Antibody side chains against a flavodoxin-like protein

This site asks an antibody to match a chemically mixed surface, where acidic and basic side chains lie among small hydrophobic patches and exposed loop backbone. Covering polar groups costs them their water, so a binder has to offer suitable partners in return. The target is a flavodoxin-like fold domain-containing protein from Pseudomonadota.

Target sequence: MTKTLVIVAHPDLENSRINAAWIDALSGLPGVTVHDLYEKYPSRVFDVEFEQGLVDEHDRIVLQFPFQWYSCPPLLKQWLDEVFTSGWAYGPNGHALEGRTLAIAVSTWSREADYQRDSRYGRSIEDLTSPFEVTALRVGMRYQPGFFLHSSGDYSDSELSENARQYQQFILEPY

Starting antibody Fv: VH: QVQLQESGPGLVKPSETLSLTCTVSGFSISDDHWHWVRQAPGKGLEWLGVILFDGTTLYNTPFTSRLTISVDTSKNQFSLKLSSVTAADTAVYYCARFGFRGPDHWGQGTLVTVSS VL: EIVLTQSPDFQSVTPKEKVTITCRASQSVSISLHWYQQKPDQSPKLLIKHADILLSGIPSRFSGSGSGTDFTLTINSLEAEDAATYYCQQTHDAPWTFGQGTKLEIK

A model of the two together, with the target as the first chain:
């Protein structure tokens, strides 16, 4: 069974219907560990050895976050910067991530149509999230196509429930 | 706001089927996973199994041949059937939903006694 | 199957004392270890999830620690209302399992 670690990074989770619904949908799934960075680290100071140990125990890492200024929230960036160290993630003897899978699960306020080369942002969502793909390549991970929910402020409860089921399928499917 | 309540007979004869239903309110049953846990009098908690959002079931090893968990989405309910019961199956039966951001949701429990 | 072994099985304790309950897993459960309190004739109540995250509304005298195979629940200054049975639970691999329980009574 693939063991999946979901790193949740949402600075205001109690006010995010999408990210909260996604986390609730993961509760009880076999082989899935949910790790909420903002909840675990209110001081913003990571225990790097613990984080590396947690990643070591899983085959697949999913980064779940809201899109903020076309990127991730600062604590997730800090997690990558501080946890993916030389001698562990890359560099001499840095083979800890090789062969593991990386994926992202991203919610956006803007509509899917706004993320086209001939529309509002002039870029696809894949273009804007390509730094995560390059990170995966640099550390020897396989990069899975991401899971995206656009227009996060414009959905009904039934649409949210359907999206949460799709997210569960995304998390459970092998890659 | 999410509430779970067990219902079913409190007395079952040996060799018959124990059947319980859990009614879920405040949440759509098709959007989560649903568990059964039991506790024999004076004993610890024993996880029985789960039905996942997609209908997949996982059962604890001793129960794989006797246990069926199912969902009725039209009634927002899920059910337990345990066949060929003996006195060893006498317990308080709980239905549960395990939450990520807050407390778990448990029913109040229902005692099922297996006796002639 | 992952076996969880708690220690002690039973402890008679004095109010204001520090109480430590341990849970040892037969193989690693990462951080997927949770602590429950159960009072007589009540459903279990989740205190701590993922080894060390205290749920909202649970008194700060409760804390958890550990990862992998060795976990600890601590009650820093016992109150009379803390007399109960405590269980650890792992959700890392199916079947999910509980420890055998630790009963705390007030002297």
């Amino acid at each position: 069974m693939t063991k999946t670690l979901v790193i949740v990074a949402h600075p205001d989770l109690e006010n995010s219907r999408i990210n909260a619904a996604w986390i609730d949908a993961l509760s009880g799934l076999p082989g899935v560990t949910v790790h909420d960075l903002y909840e675990k680290y209110p001081s913003r100071v990571f225990d790097v050895e613990f984080e590396q140990g947690l990643v070591d125990e899983h085959d697949r890492i999913v980064l779940q976050f809201p899109f903020q200024w076309y990127s991730c929230p600062p604590l997730l960036k800090q997690w990558l910067d501080e946890v993916f160290t030389s001698g562990w993630a890359y560099g001499p003897n840095g083979h800890a991530l090789e062969g593991r899978t990386l994926a992202i699960a991203v919610s956006t306020w803007s509509r899917e149509a706004d993320y086209q080369r001939d529309s509002r942002y002039g870029r696809s969502i894949e273009d804007l999230t390509s730094p995560f793909e390059v990170t995966a390549l640099r550390v020897g991970m396989r990069y899975q196509p991401g899971f995206f929910l656009h227009s996060s402020g414009d959905y009904s409860d039934s649409e949210l429930s359907e999206n949460a089921r799709q997210y569960q399928q995304f998390i459970l499917e092998p890659y | 706001q999410v509430q779970l309540q067990e219902s079913g007979p409190g007395l079952v004869k040996p060799s018959e089927t124990l059947s319980l239903t859990c009614t879920v309110s405040g949440f759509s049953i098709s959007d989560d996973h649903w568990h059964w846990v039991r506790q024999a009098p004076g004993k610890g908690l024993e996880w029985l199994g789960v039905i996942l959002f997609d209908g997949t079931t996982l059962y604890n090893t001793p129960f794989t041949s006797r246990l069926t968990i199912s969902v009725d989405t039209s009634k927002n309910q899920f059910s337990l059937k345990l066949s060929s019961v003996t006195a060893a199956d006498t317990a308080v039966y709980y239905c549960a939903r395990f939450g990520f951001r807050g407390p778990d949701h448990w029913g109040q429990g229902t005692l099922v006694t297996v006796s002639s | 199957e992952i076996v969880l072994t708690q220690s002690p099985d039973f402890q008679s304790v004095t109010p204001k004392e520090k109480v430590t309950i341990t849970c040892r897993a037969s193989q690693s459960v990462s951080i997927s270890l949770h602590w429950y309190q159960q009072k007589p004739d009540q459903s279990p109540k989740l205190l701590i999830k993922h080894a060390d995250i205290l749920l909202s509304g649970i008194p700060s005298r409760f804390s958890g620690s550990g990862s992998g195979t060795d976990f600890t629940l601590t009650i820093n200054s016992l109150e009379a209302e803390d007399a109960a049975t405590y269980y650890c639970q792992q959700t890392h691999d199916a079947p999910w399992t509980f420890g055998q329980g630790t009963k705390l009574e007030i002297k």

Binder residues are marked HC for heavy chain or LC for light chain, and unmarked residues belong to the target. Numbering runs sequentially along each chain. All structures and outcomes here are computed predictions, not measurements.

The first step changes HC Ser30 to Asn and HC Arg97 to Ser, and the model estimates that binding diminishes. The original residues, in CDR-H1 and CDR-H3, only graze Arg165 and Asp24, respectively. The variant cannot be placed reliably on the target, and such faint contacts do not explain the loss.

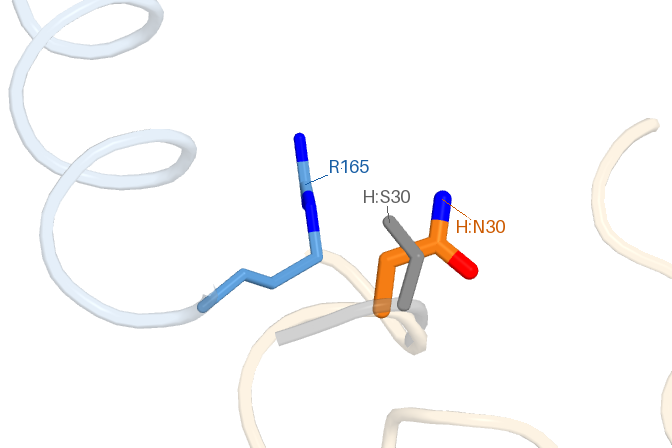
HC Ser30 to Asn near Arg165, laid onto the earlier pose, with the old side chain gray, the new one orange and the target blue. Dashes in these pictures mark polar contacts in a single prediction; the text goes by what most predictions agree on, which may be fewer bonds.

The variant with HC Asp32 to Ser and LC Ser30 to Arg loses predicted affinity. HC Asp32 lightly touches Asp24, Ser27 and Gln168, while LC Ser30 in CDR-L1 hydrogen bonds to Glu57. Arginine complements that glutamate in charge but may be too long for the space. With an uncertain pose and paired edits, that remains a guess.

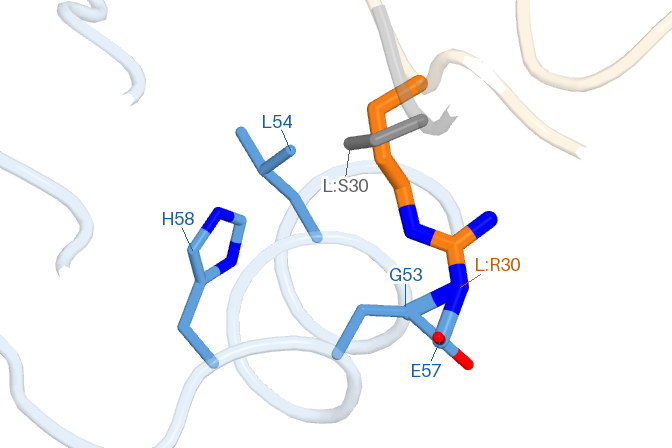
LC Ser30 to Arg beside Leu54, Glu57 and His58.

Next come HC His33 to Phe and LC His92 to Asp; the variant is expected to bind less strongly than the start. HC His33 rests against Gly28 and Leu29, and LC His92 in CDR-L3 lies against Lys3. No dependable pose shows whether the new aspartate reaches that lysine or how the loop takes the phenyl ring.

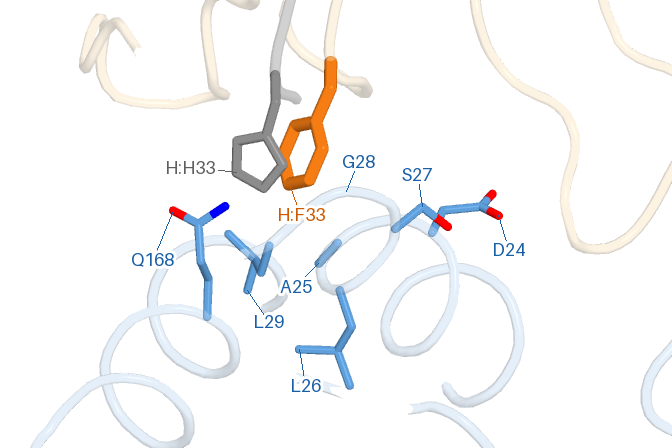
HC His33 to Phe with Asp24 through Leu29 and Gln168.

This step pairs HC Phe100 to Asn with LC Asp52 to Glu. Predicted affinity worsens. HC Phe100 in CDR-H3 covers Ile23, Ser27 and Val34, and LC Asp52 in CDR-L2 forms a salt bridge with Lys40. A small amide may cover the largely hydrophobic patch poorly, though the new contacts are unresolved and either edit could be responsible.

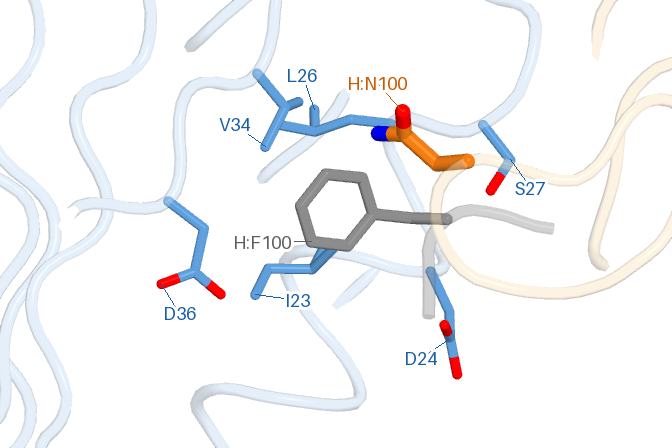
HC Phe100 to Asn near Ile23, Ser27 and Val34.

Changing LC His92 to Trp pushes predicted binding sharply upward. Where histidine meets only Lys3, tryptophan lies against Lys3, Glu57 and His58, and its backbone hydrogen bonds to Lys3. Elsewhere, HC His33 lets go of Gly28 and HC Phe100 of Ile23. The gain belongs to this edit, but it could reflect the broader ring, a better seated backbone or the removal of histidine. This variant becomes the best design so far.

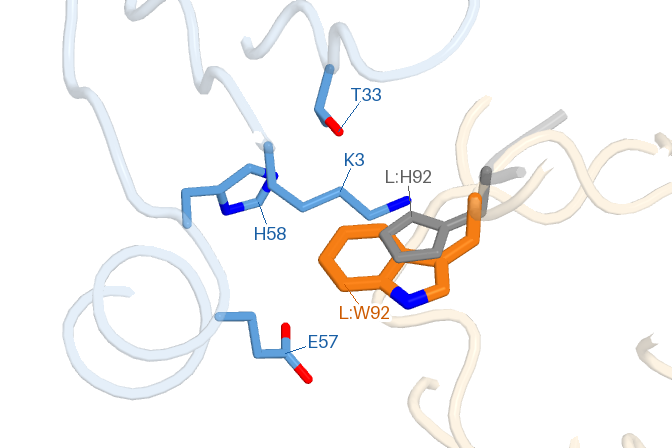
LC His92 to Trp among Lys3, Thr33, Glu57 and His58.

For HC Ser30 to Asp with HC His33 to Phe, the model estimates much weaker binding. HC position 30 still only brushes Arg165. The phenylalanine spreads from histidine's contact with Leu29 across Ala25 through Leu29 and Gln168, while HC Asp31 loses a salt bridge to Arg165. More contact need not help: the ring may cover polar backbone without offering it hydrogen bonds.

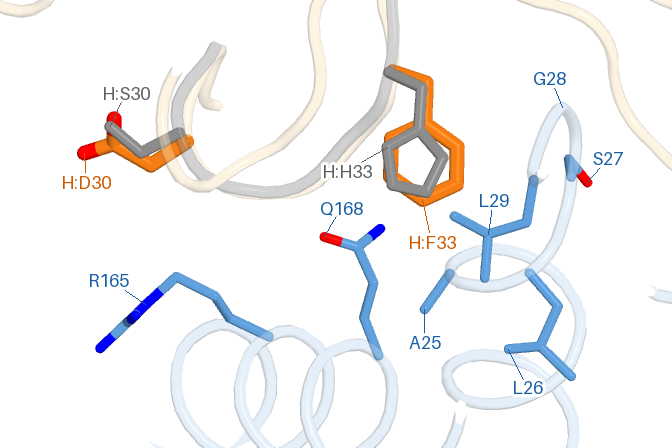
HC His33 to Phe and HC Ser30 to Asp with Ala25 through Leu29, Arg165 and Gln168.

The variant with HC Asp31 to Pro and HC Arg101 to Ser loses a great deal of predicted affinity. In the best design so far, HC Asp31 bonds to Ser161, pairs with Arg165 and reaches Gln168 through its backbone. HC Arg101 lies along Ala20 and Ile23 and forms a salt bridge with Asp24. The variant has no trustworthy pose, but removing both charges and constraining CDR-H1 with proline are plausible costs.

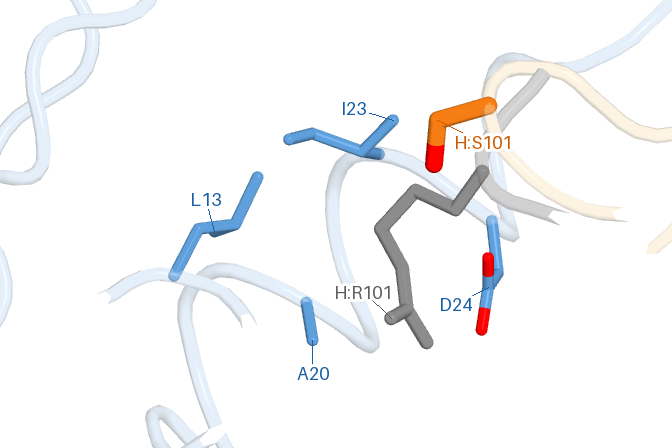
HC Arg101 to Ser, laid onto the earlier pose, near Ala20, Ile23 and Asp24.

With HC Phe53 to Val and LC Asp93 to Tyr, the antibody is expected to bind less strongly than the best design so far. In CDR-H2, phenylalanine touches Gln168, Gln169 and Leu172, whereas valine meets Arg165 and Gln168. The tyrosine trades a salt bridge with Lys3 for a glancing contact. HC His33 gains contacts with Ser27 and Gly28, but HC Asp31 comes close to the like charge of Glu162. Poorer charge pairing and valine's short reach could both contribute.

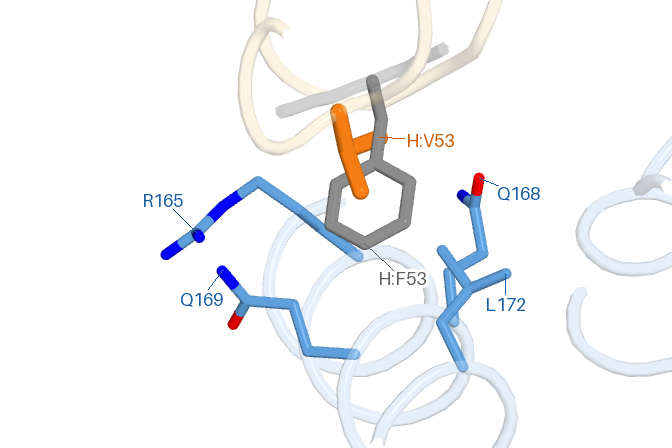
HC Phe53 to Val beside Arg165, Gln168, Gln169 and Leu172.

The next edits are HC Phe100 to Met and LC Ser30 to Arg. Predicted affinity worsens greatly. Beforehand, the backbone of HC Phe100 hydrogen bonds to Ser27, and LC Ser30 bonds to Glu57; afterward, the model cannot settle on a placement. Both positions have now been edited in separate losing pairs, which suggests that the original residues suit them without isolating either.

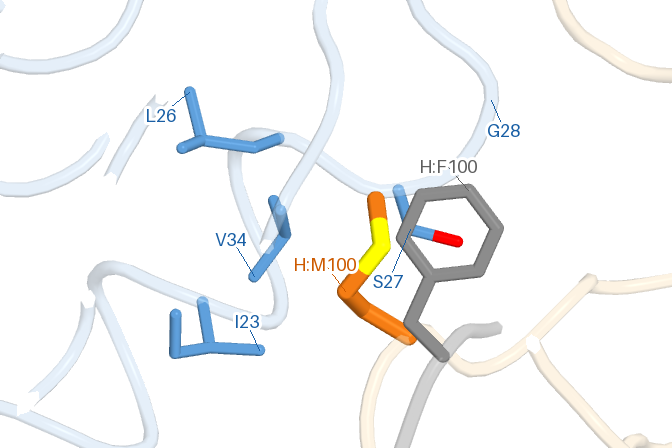
HC Phe100 to Met near Ile23, Ser27 and Val34.

Together, HC Phe53 to Leu and LC Ser32 to Asp push predicted binding upward. Leucine leaves the ring's contacts with Gln168, Gln169 and Leu172 and leans on Arg165. The aspartate keeps serine's hydrogen bond to Thr33 and also presses against that strand residue. LC Trp92 gains a backbone-to-backbone hydrogen bond with Gly31, so closer seating of the light chain may be part of the benefit. HC Asp31 loses its salt bridge to Arg165, which therefore looks dispensable. Both edits are carried forward.

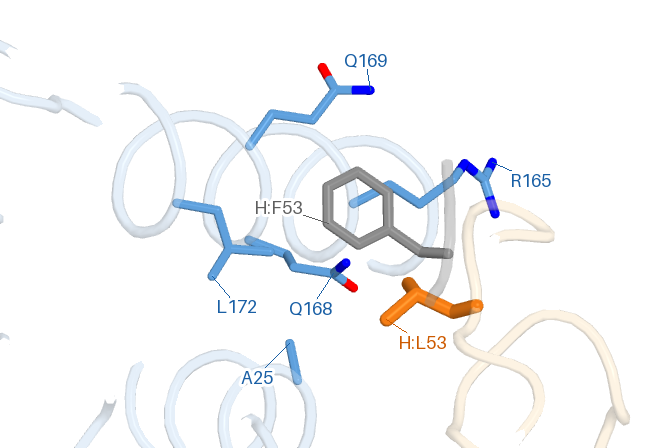
HC Phe53 to Leu with Ala25, Arg165, Gln168, Gln169 and Leu172.

For LC Trp92 to Ser, the model estimates little change in binding. Serine retains the backbone bond to Gly31 but gives up the contacts with Lys3, Glu57 and His58, and LC Asp93 loses its salt bridge to Lys3. Ring packing is thus a doubtful explanation for tryptophan's earlier gain. In this background, the backbone bond may be enough. The best design so far keeps tryptophan.

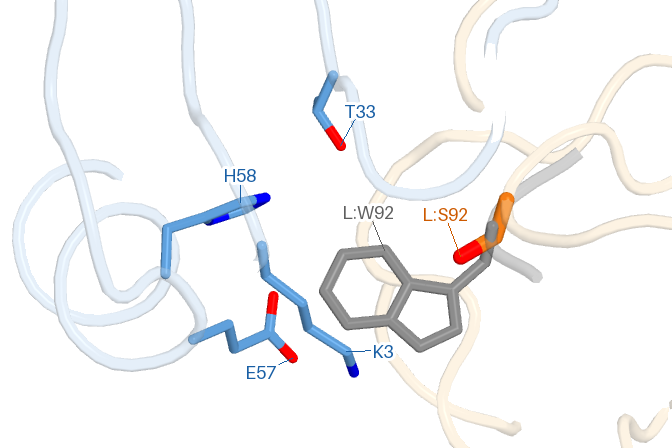
LC Trp92 to Ser among Lys3, Thr33, Glu57 and His58.

The HC Phe98 to Tyr variant roughly keeps its predicted affinity. Phenylalanine only skims Ser27, and tyrosine makes no consistent target contact, although HC Asp54 now touches Arg165. The added hydroxyl seems to have no partner on the target, and the edit is not kept.

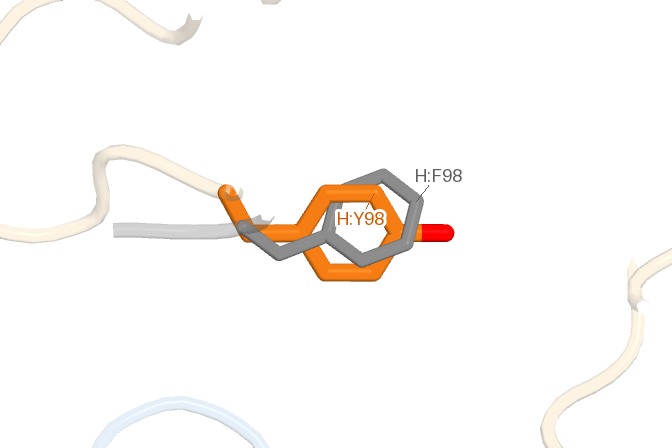
HC Phe98 to Tyr, with no target residue close enough to draw.

The following step combines LC Ile31 to Leu and LC Asp52 to Glu; the variant is expected to bind far less strongly than the best design so far. Leucine holds on to Thr33 and Leu54 but exchanges Phe50 for His35, and glutamate preserves the salt bridge to Lys40. Elsewhere, HC Phe100 gains Ile23 and Val34, LC Ile53 loses Lys40, and HC Arg101 loses both Ile23 and its salt bridge to Asp24. These conservative edits may shift how the whole Fv sits, at a cost to CDR-H3.

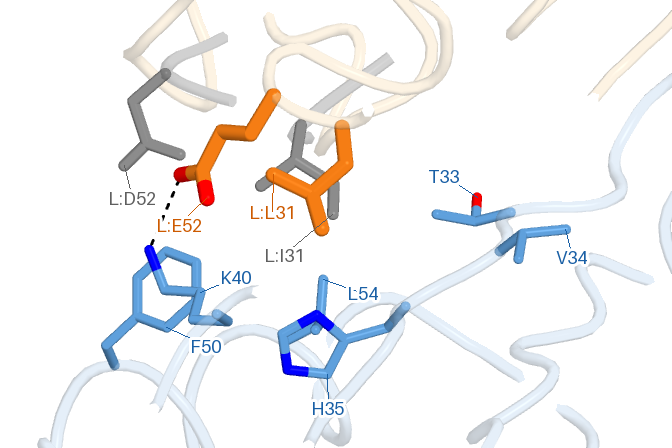
LC Ile31 to Leu and LC Asp52 to Glu with Thr33, His35, Lys40, Phe50 and Leu54.

Changing HC His33 to Asn and HC Gly99 to Ser pushes predicted binding upward. At this stage histidine touches Ala25 and hydrogen bonds to its backbone. Asparagine bonds to the backbone of both Ala25 and Ser27, and to Gln168. The glycine grazes Ser27, and the serine only grazes Asp24 and Ser27. Nearby, HC Leu53 gains contact with Ala164 and a backbone bond to Gln168, and HC Asp54 meets Arg165. A compact amide satisfying exposed backbone is the likelier explanation, though neither edit is tested alone. Both are kept.

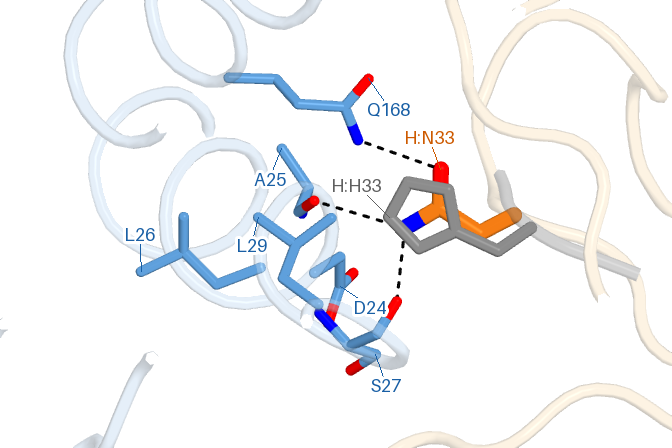
HC His33 to Asn beside Ala25, Ser27 and Gln168.

This variant is the best of the series, with much stronger predicted binding than the start. It carries HC His33 to Asn, HC Phe53 to Leu, HC Gly99 to Ser, LC Ser32 to Asp and LC His92 to Trp.

Final sequence: VH: QVQLQESGPGLVKPSETLSLTCTVSGFSISDDNWHWVRQAPGKGLEWLGVILLDGTTLYNTPFTSRLTISVDTSKNQFSLKLSSVTAADTAVYYCARFSFRGPDHWGQGTLVTVSS VL: EIVLTQSPDFQSVTPKEKVTITCRASQSVSIDLHWYQQKPDQSPKLLIKHADILLSGIPSRFSGSGSGTDFTLTINSLEAEDAATYYCQQTWDAPWTFGQGTKLEIK

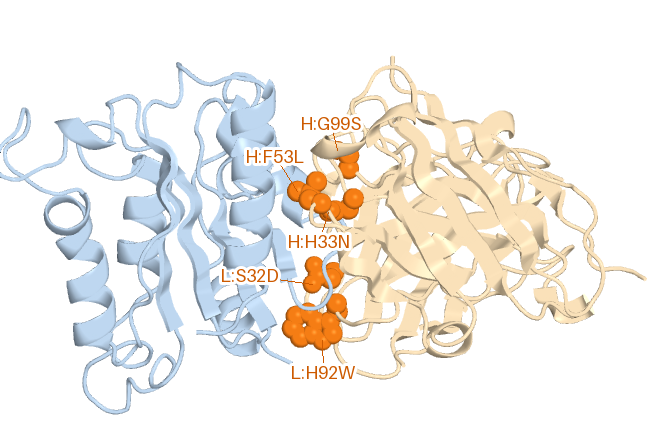
The whole final complex, with the target pale blue, the binder pale orange and side chains that differ from the start as orange spheres.

The predictions favor compact polar side chains where the target offers hydrogen bonds: HC Asn33 at the backbone of Ala25 and Ser27, HC Asp31 at Ser161, LC Ser28 and LC Ser30 at Glu57, and LC Asp32 at Thr33. The favored designs pair charges through HC Arg101 with Asp24, LC Asp52 with Lys40 and LC Lys49 with Glu39. Nonpolar contact comes from LC Ile31 on Phe50 and Leu54, HC Leu53 along the helix bearing Arg165, and HC Phe100 over Ser27. At LC position 92, they strongly favor tryptophan over histidine, although serine does about as well once the backbone bond to Gly31 is present.

The predictions disfavor variants that put phenylalanine at HC position 33 or arginine at LC position 30, replace HC Phe100 or HC Arg101, or reshape LC Ile31 and LC Asp52 even conservatively. These cautions all come from paired edits, so the cost of each alone remains uncertain.